Minibinder design against an Amycolatopsis immunity protein

The target was immunity protein 50 of a polymorphic toxin system from Amycolatopsis, possibly one domain of it.

Target sequence: MDVRYDGLQPLSELGQTDVVLDGWGSVDLRNGAHVDRLGLVVGSRSIDLEVEFGLENGSGEARLTLLFSDVSVFSLEPELPLEVDPAYGHALLTELRAWRDTRPGFERRAGFSLGTTLMSLDFYATGLSATVRPLDGERGIETGG

Starting binder: MKLRITDRFGNTKILDLDKLAETLEGDEPKVFKVKVGDATLYIIVEKDEKGRKAIIISPSDSN

Backbone model:
């Protein structure tokens, strides 16, 4: 079963942390971003996984939100205790990979692996959307304001 | 839904995500400290900016 992608190109099965965002271009989520927030949004019929990044690149700062829809059957492995720099968020992305389950009975499920310096997650999801919001710091006149 | 947390030595903790979400009363976040072997995680139950119930997995007890 195909995963519904909105706002980005399908993820690599090779574990590369570059993603191609509609209207924003290619972004290196390991070296050009910090993971600011990782949360599970609990709905009445489903759970979504929401991951927020602070992006820094040559065109300015932005917030990227990745939302995995209807996640299921997953595990979480905490990493060893790490010092987290509060000025830059909680973690760096170490893996973002799509995979296909080849076990009998699971072939229709779309799998994902998401790794950060804090933890690793394996899960199924039915969709992935990306939203980019430029930060308000760009509203000022460049001479200060 | 249940979240299984397993460290590299096989220590396992299972969290009931639906029950965690139900602990949220009003606007104040709830914080739970969870230990799995030597790892410590903070589970923060809150309403997000869109009013949805969210369970944040964090290395610290602050938002």

All structures and binding outcomes here were computed, and none was measured by experiment.

The first candidate carried I5->V and A54->V. Binder I5 had rested against target L76 and P78, while A54 only grazed target L40 and V41. The candidate outperformed the starting design in silico and became the incumbent. V5 kept both contacts, and V54 reached target G39. Valine suits a strand and may have covered the space over this glycine better than alanine, though either replacement could have supplied the gain.

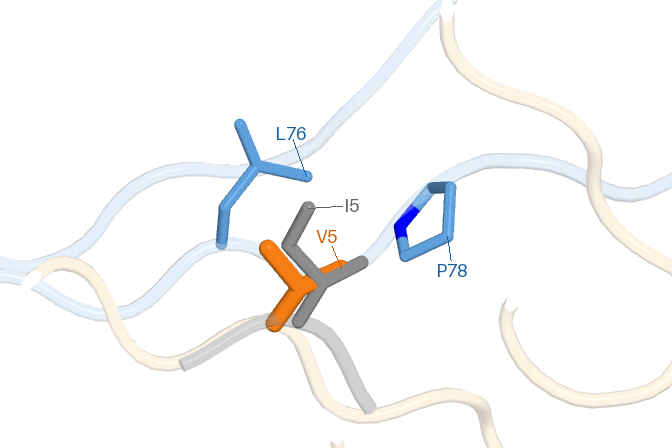
I5->V beside target L76 and P78, with the old side chain gray, the new one orange and target residues blue. These views use one predicted model apiece and draw its polar contacts as dashes; the discussion ignores those that don't recur across predictions.

Next came R4->I with L17->E. The backbone of binder R4 had hydrogen-bonded to target L76, and helix residue L17 had leaned on target L40 and I47. Predicted binding was much weaker, and the incumbent stayed. No reliable pose emerged. Pressing a charged glutamate against two hydrophobic side chains was a plausible cause, but R4->I may have contributed.

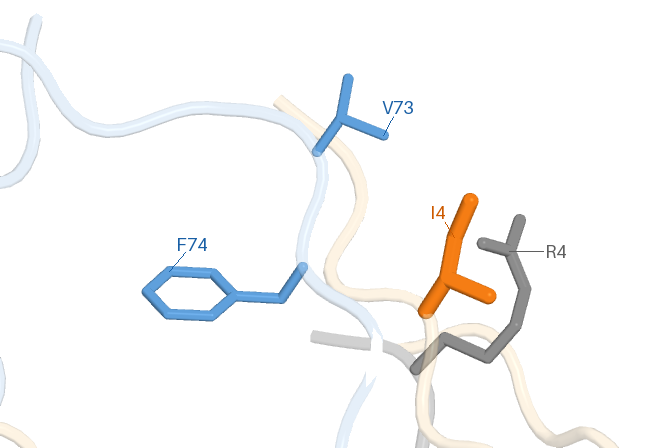
R4->I with target V73 and F74.

Candidate 3 combined E46->I and P59->N. Binder E46 had formed a salt bridge with target R37, and loop residue P59 had touched target L118. The pair was predicted to improve binding and was carried forward. I46 only brushed R37, while N59 kept the L118 contact. The salt bridge was evidently dispensable, but the contacts did not explain the gain.

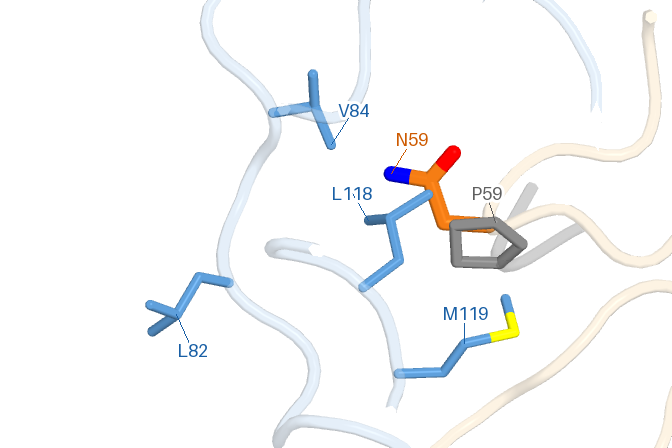
P59->N with target L82, V84, L118 and M119.

Candidate 4 introduced D38->N and I57->V. Binder D38 had skimmed target L80 and P81. Binder I57 had made a backbone hydrogen bond to target L38 and nestled against L38, L76 and M119. By the score, the candidate was far inferior and was dropped. N38 had no consistent partner, and V57 kept L76 and M119 but lost both interactions with L38. Valine may have been too short to anchor the strand there, although it was not tested alone.

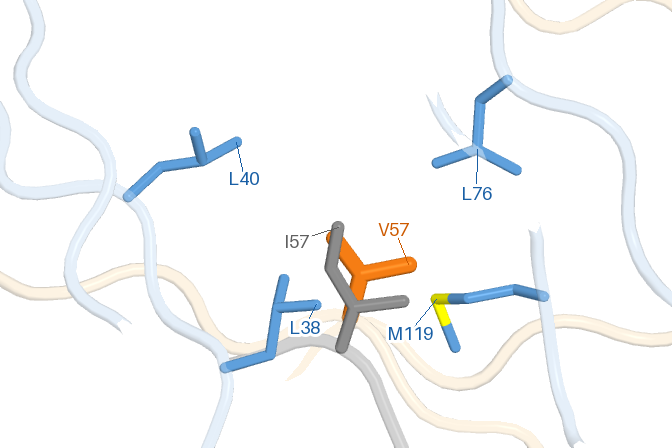
I57->V among target L38, L40, L76 and M119.

The same two positions changed in candidate 5, as D38->K and I57->L, together with L17->V at the binder's contact with target L40 and I47. Predicted binding was stronger, making this the incumbent. V17 kept both partners, and K38 remained marginal. L57 held the backbone bond to target L38 and the contacts with L76 and M119, though it no longer packed against L38. Elsewhere, binder M1 gained target L40 and binder R8 formed a salt bridge with target E79. Retaining hydrophobic side chains and the strand pairing probably left room for these small gains, but no single replacement could be credited.

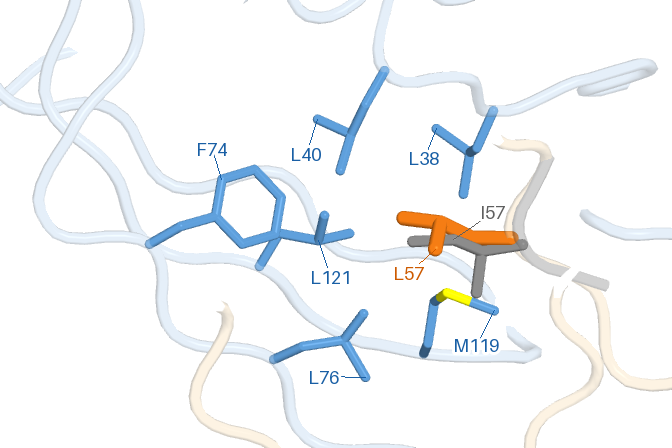
I57->L among target L38, L40, F74, L76, M119 and L121.

Candidate 6 paired I46->R with L57->W. Binder I46 had lain at the fringe of target R37, and L57 had bonded to the target L38 backbone while touching L76 and M119. It underperformed badly in silico and was discarded. R46 found no stable contact. W57 kept the leucine's interactions and added packing with target L38, G39, L40, L49 and F74, but binder M1 lost L40 and binder V54 shifted from G39 to V41. The large ring may have disturbed its neighbors, and R46 may have been repelled by target R37.

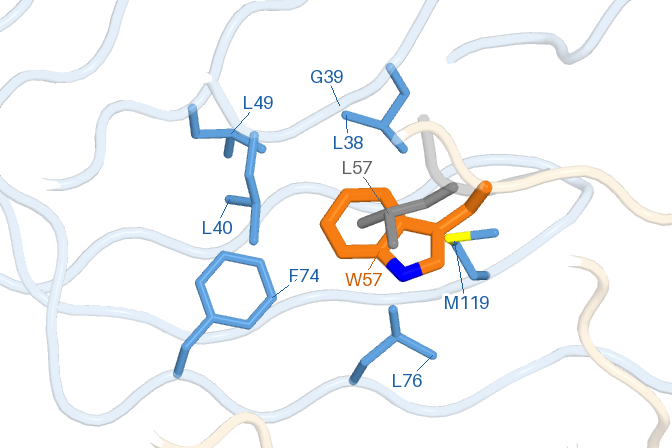
L57->W among target L38, G39, L40, L49, F74, L76 and M119.

L3->Y and I46->T followed. Binder L3 had sat against target F74 and L76, and I46 had made only its faint contact with target R37. These replacements were predicted to impair binding and were not kept. Y3 moved to target L40 and V73, and T46 had no lasting contact. Binder M1 lost target L40 and V71, and V54 lost G39. Tyrosine seemed too bulky for the leucine's site and may have crowded M1.

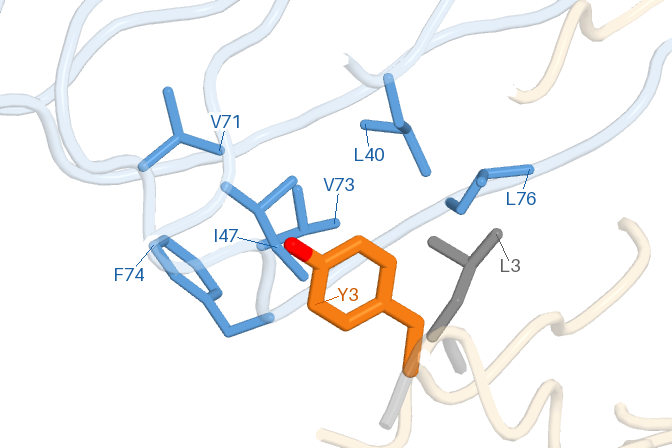
L3->Y with target L40, I47, V71, V73, F74 and L76.

Candidate 8 again placed L3->Y at the contact with target F74 and L76, now with R52->N. Binder R52 had lain along target V41 and formed a salt bridge with target E50. The result was inferior by the score, so the incumbent stood. N52 kept V41 without the salt bridge. Y3 again moved to L40 and V73, binder M1 again lost L40 and V71, and binder V17 lost L40. The repeated rearrangement implicated tyrosine, although the missing charge pair could also have mattered.

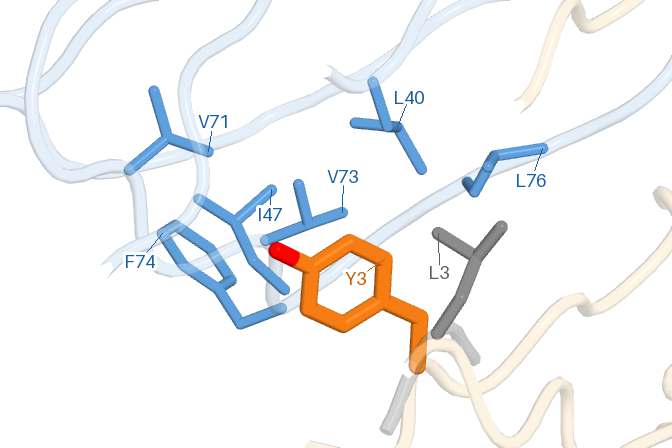
L3->Y near target L40, V71, V73, F74 and L76.

In candidate 9, K38->M altered the binder's light contact with target L80 and P81, and R52->V replaced the partner of target V41 and E50. Predicted binding was far weaker, and neither was adopted. The binder could not be placed with confidence. Valine cannot form the E50 salt bridge, which offered a likely reason, but a role for M38 was not excluded.

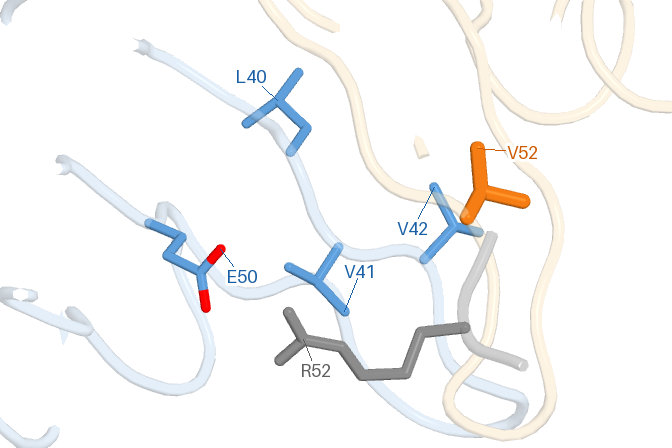
R52->V laid onto the earlier design's pose, with target L40, V41, V42 and E50.

Candidate 10 made two conservative replacements, T6->S and D18->E. Binder T6 had hydrogen-bonded to target L76 through its backbone, and D18 had grazed target V42 and I47. It outperformed the incumbent in silico and took its place. S6 preserved the bond, and E18 only brushed I47. These nearly unchanged contacts gave no clear reason for the gain.

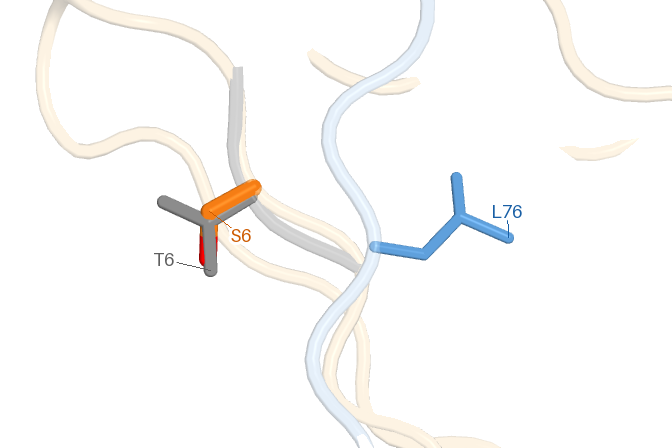
T6->S beside target L76.

Candidate 11 brought together R4->H, I55->L and N59->F. In the incumbent, binder R4 made backbone bonds to target F74 and L76, I55 made one to target L40 while resting on V42, and N59 touched target L118. Predicted binding was about the same, and the incumbent was retained. F59 traded L118 for target L76, E77, P78 and M119, and binder D7 gained P78. However, H4 lost the F74 bond and L55 lost V42, while binder M1, V5 and L41 lost target L40, P78 and M119, respectively. Gains and losses may have canceled.

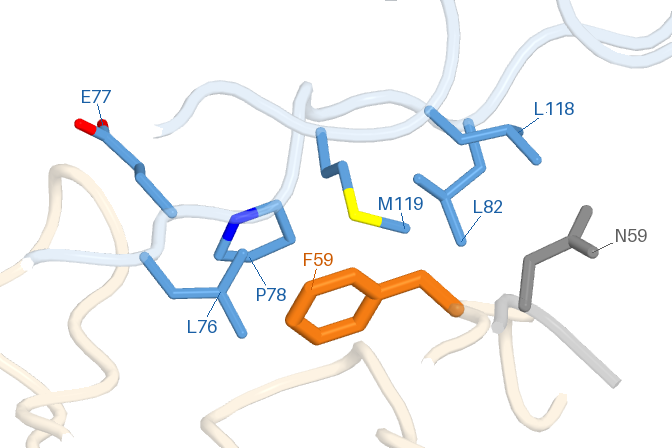
N59->F with target L76, E77, P78, L82, L118 and M119.

M1->Q and L3->K made up candidate 12. Binder M1 had spread across target L40, I47, V71, S72 and F74, next to L3 on target F74 and L76. This candidate was far inferior by the score and was rejected. Neither new residue held a contact, and the pose shifted. Binder R4 and S6 lost their bonds to L76, and binder V36 touched target P78 while V5 no longer did. Polar and charged side chains on this hydrophobic patch probably loosened the first strand.

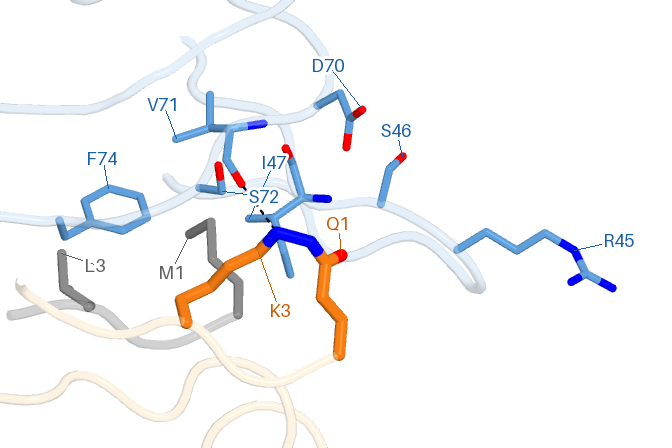
M1->Q and L3->K, with the old binder laid onto the new pose, near target I47, V71, S72 and F74.

Candidate 13 tested R52->Y, at the contact with target V41 and E50, and N59->Q, at the contact with target L118. The pair was predicted to impair binding severely and was set aside. The binder docked differently, with Y52 making a backbone bond to target L76. Q59 lay against target V42, S46 and I47 and hydrogen-bonded to the R45 backbone. Losing the E50 salt bridge may have helped unseat the original pose.

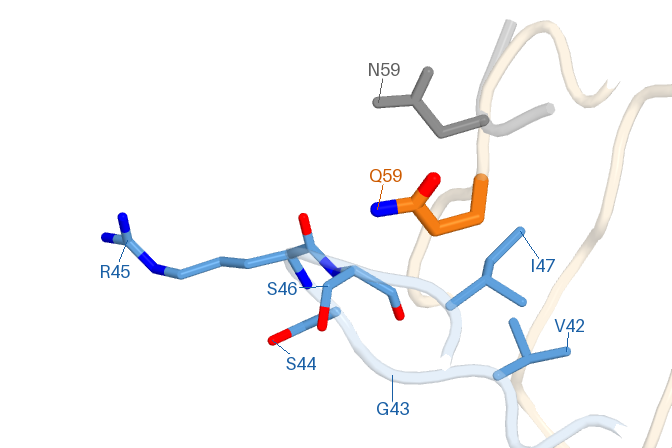
N59->Q, with the old binder laid onto the new pose, near target V42, R45, S46 and I47.

Candidate 14 joined R4->I to V5->W. Binder R4 had supplied backbone bonds to target F74 and L76, and V5 had touched target P78. In silico, it underperformed by a wide margin, leaving the incumbent in place. I4 kept both bonds, while W5 contacted L76 instead of P78. Binder R8 gained target L80, but binder L3, L41 and L57 lost target L76, M119 and L40, respectively. Tryptophan may have wedged the surfaces apart, though R4->I, also present in candidate 2, remained a suspect.

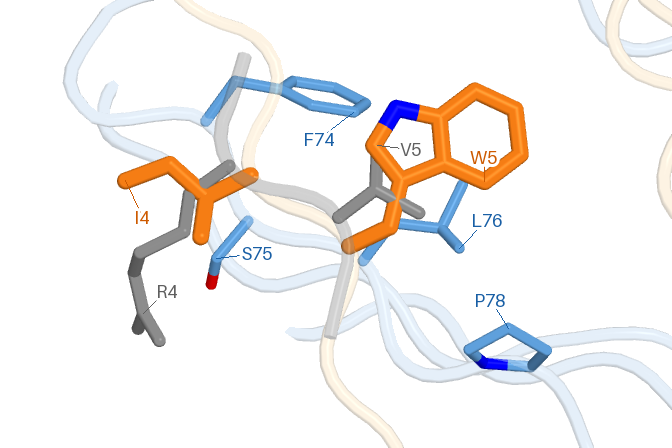
R4->I and V5->W with target F74, S75, L76 and P78.

R52->E and L57->P were combined in candidate 15. Binder R52 had engaged target V41 and E50, while L57 had bonded to the target L38 backbone and touched L40, L76 and M119. Predicted binding was much weaker, and the pair was dropped. In a different pose, E52 had no regular partner and P57 merely grazed target I47. Glutamate would be expected to repel E50, and proline lacks the backbone NH used in strand pairing, so either could have been responsible.

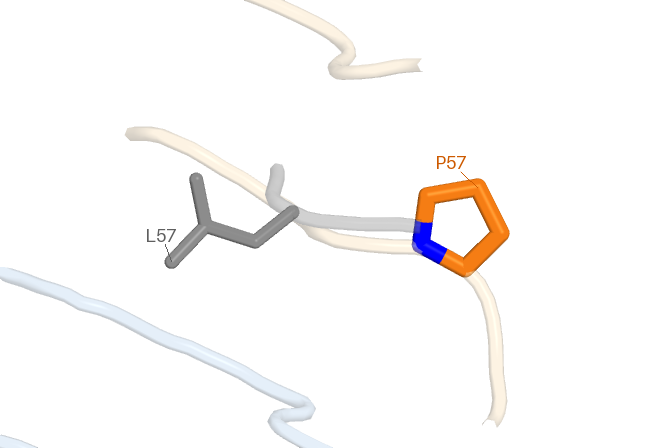
L57->P, with the old binder laid onto the new pose and no target residue close enough to draw.

Candidate 16 carried M1->S and R8->K. Binder M1 had covered target L40, I47, V71, S72 and F74, whereas R8 now only skirted target E77 and E83. It was about level with the incumbent by the score and was not adopted. S1 just brushed I47 and F74, K8 brushed E77, and binder L57 lost target L40. M1 thus seemed less important than its broad contacts implied, pointing to L3->K as the likelier problem in candidate 12.

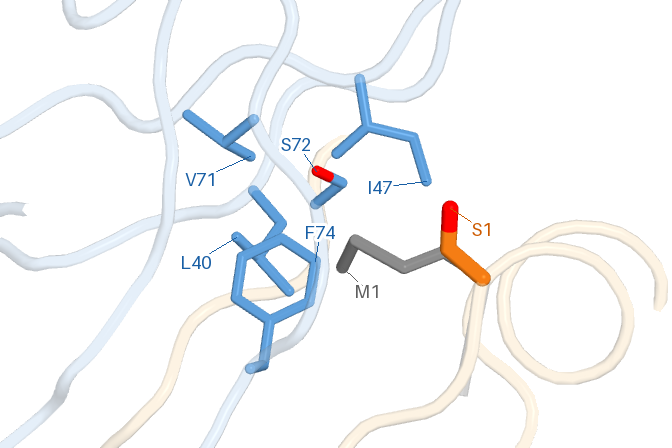
M1->S with target L40, I47, V71, S72 and F74.

The best design overall was candidate 10, which had a confidently predicted interface and far outperformed the start in silico. It carried I5->V, T6->S, L17->V, D18->E, D38->K, E46->I, A54->V, I57->L and P59->N.

Final binder: MKLRVSDRFGNTKILDVEKLAETLEGDEPKVFKVKVGKATLYIIVIKDEKGRKVIILSNSDSN

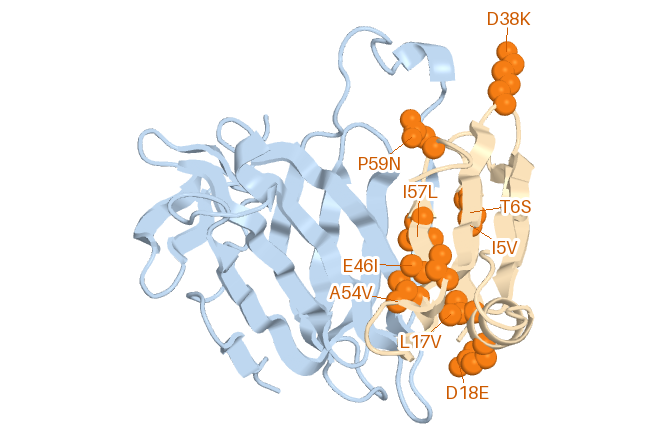
The final complex, with the target pale blue, the binder pale orange and side chains that differ from the start as orange spheres.

The predictions favored a binder that paired with two target strands and covered the hydrophobic surface between them. Binder R4 and S6 made backbone bonds along target F74 and L76, while binder K53, I55 and L57 bonded to target V42, L40 and L38. Moderately sized aliphatic side chains suited this surface: binder L3 on target F74 and L76, V5 on P78, V17 on L40 and I47, V54 on G39, I55 on V42, and L57 on L40, L76 and M119. Binder A21, A39, L41 and I56 also made contacts but were never varied.

Arginine appeared preferable at binder position 52, opposite target E50, since every candidate without it had weaker predicted binding. Binder M1 and the salt bridge to target R37 looked dispensable. The predictions argued against large aromatics at binder positions 3, 5 and 57, charges at 3 and 17, isoleucine at 4, and valine or proline at 57, although all of these were tested alongside other replacements. Preserving the strand pairing and close fit appeared to matter more than adding contacts.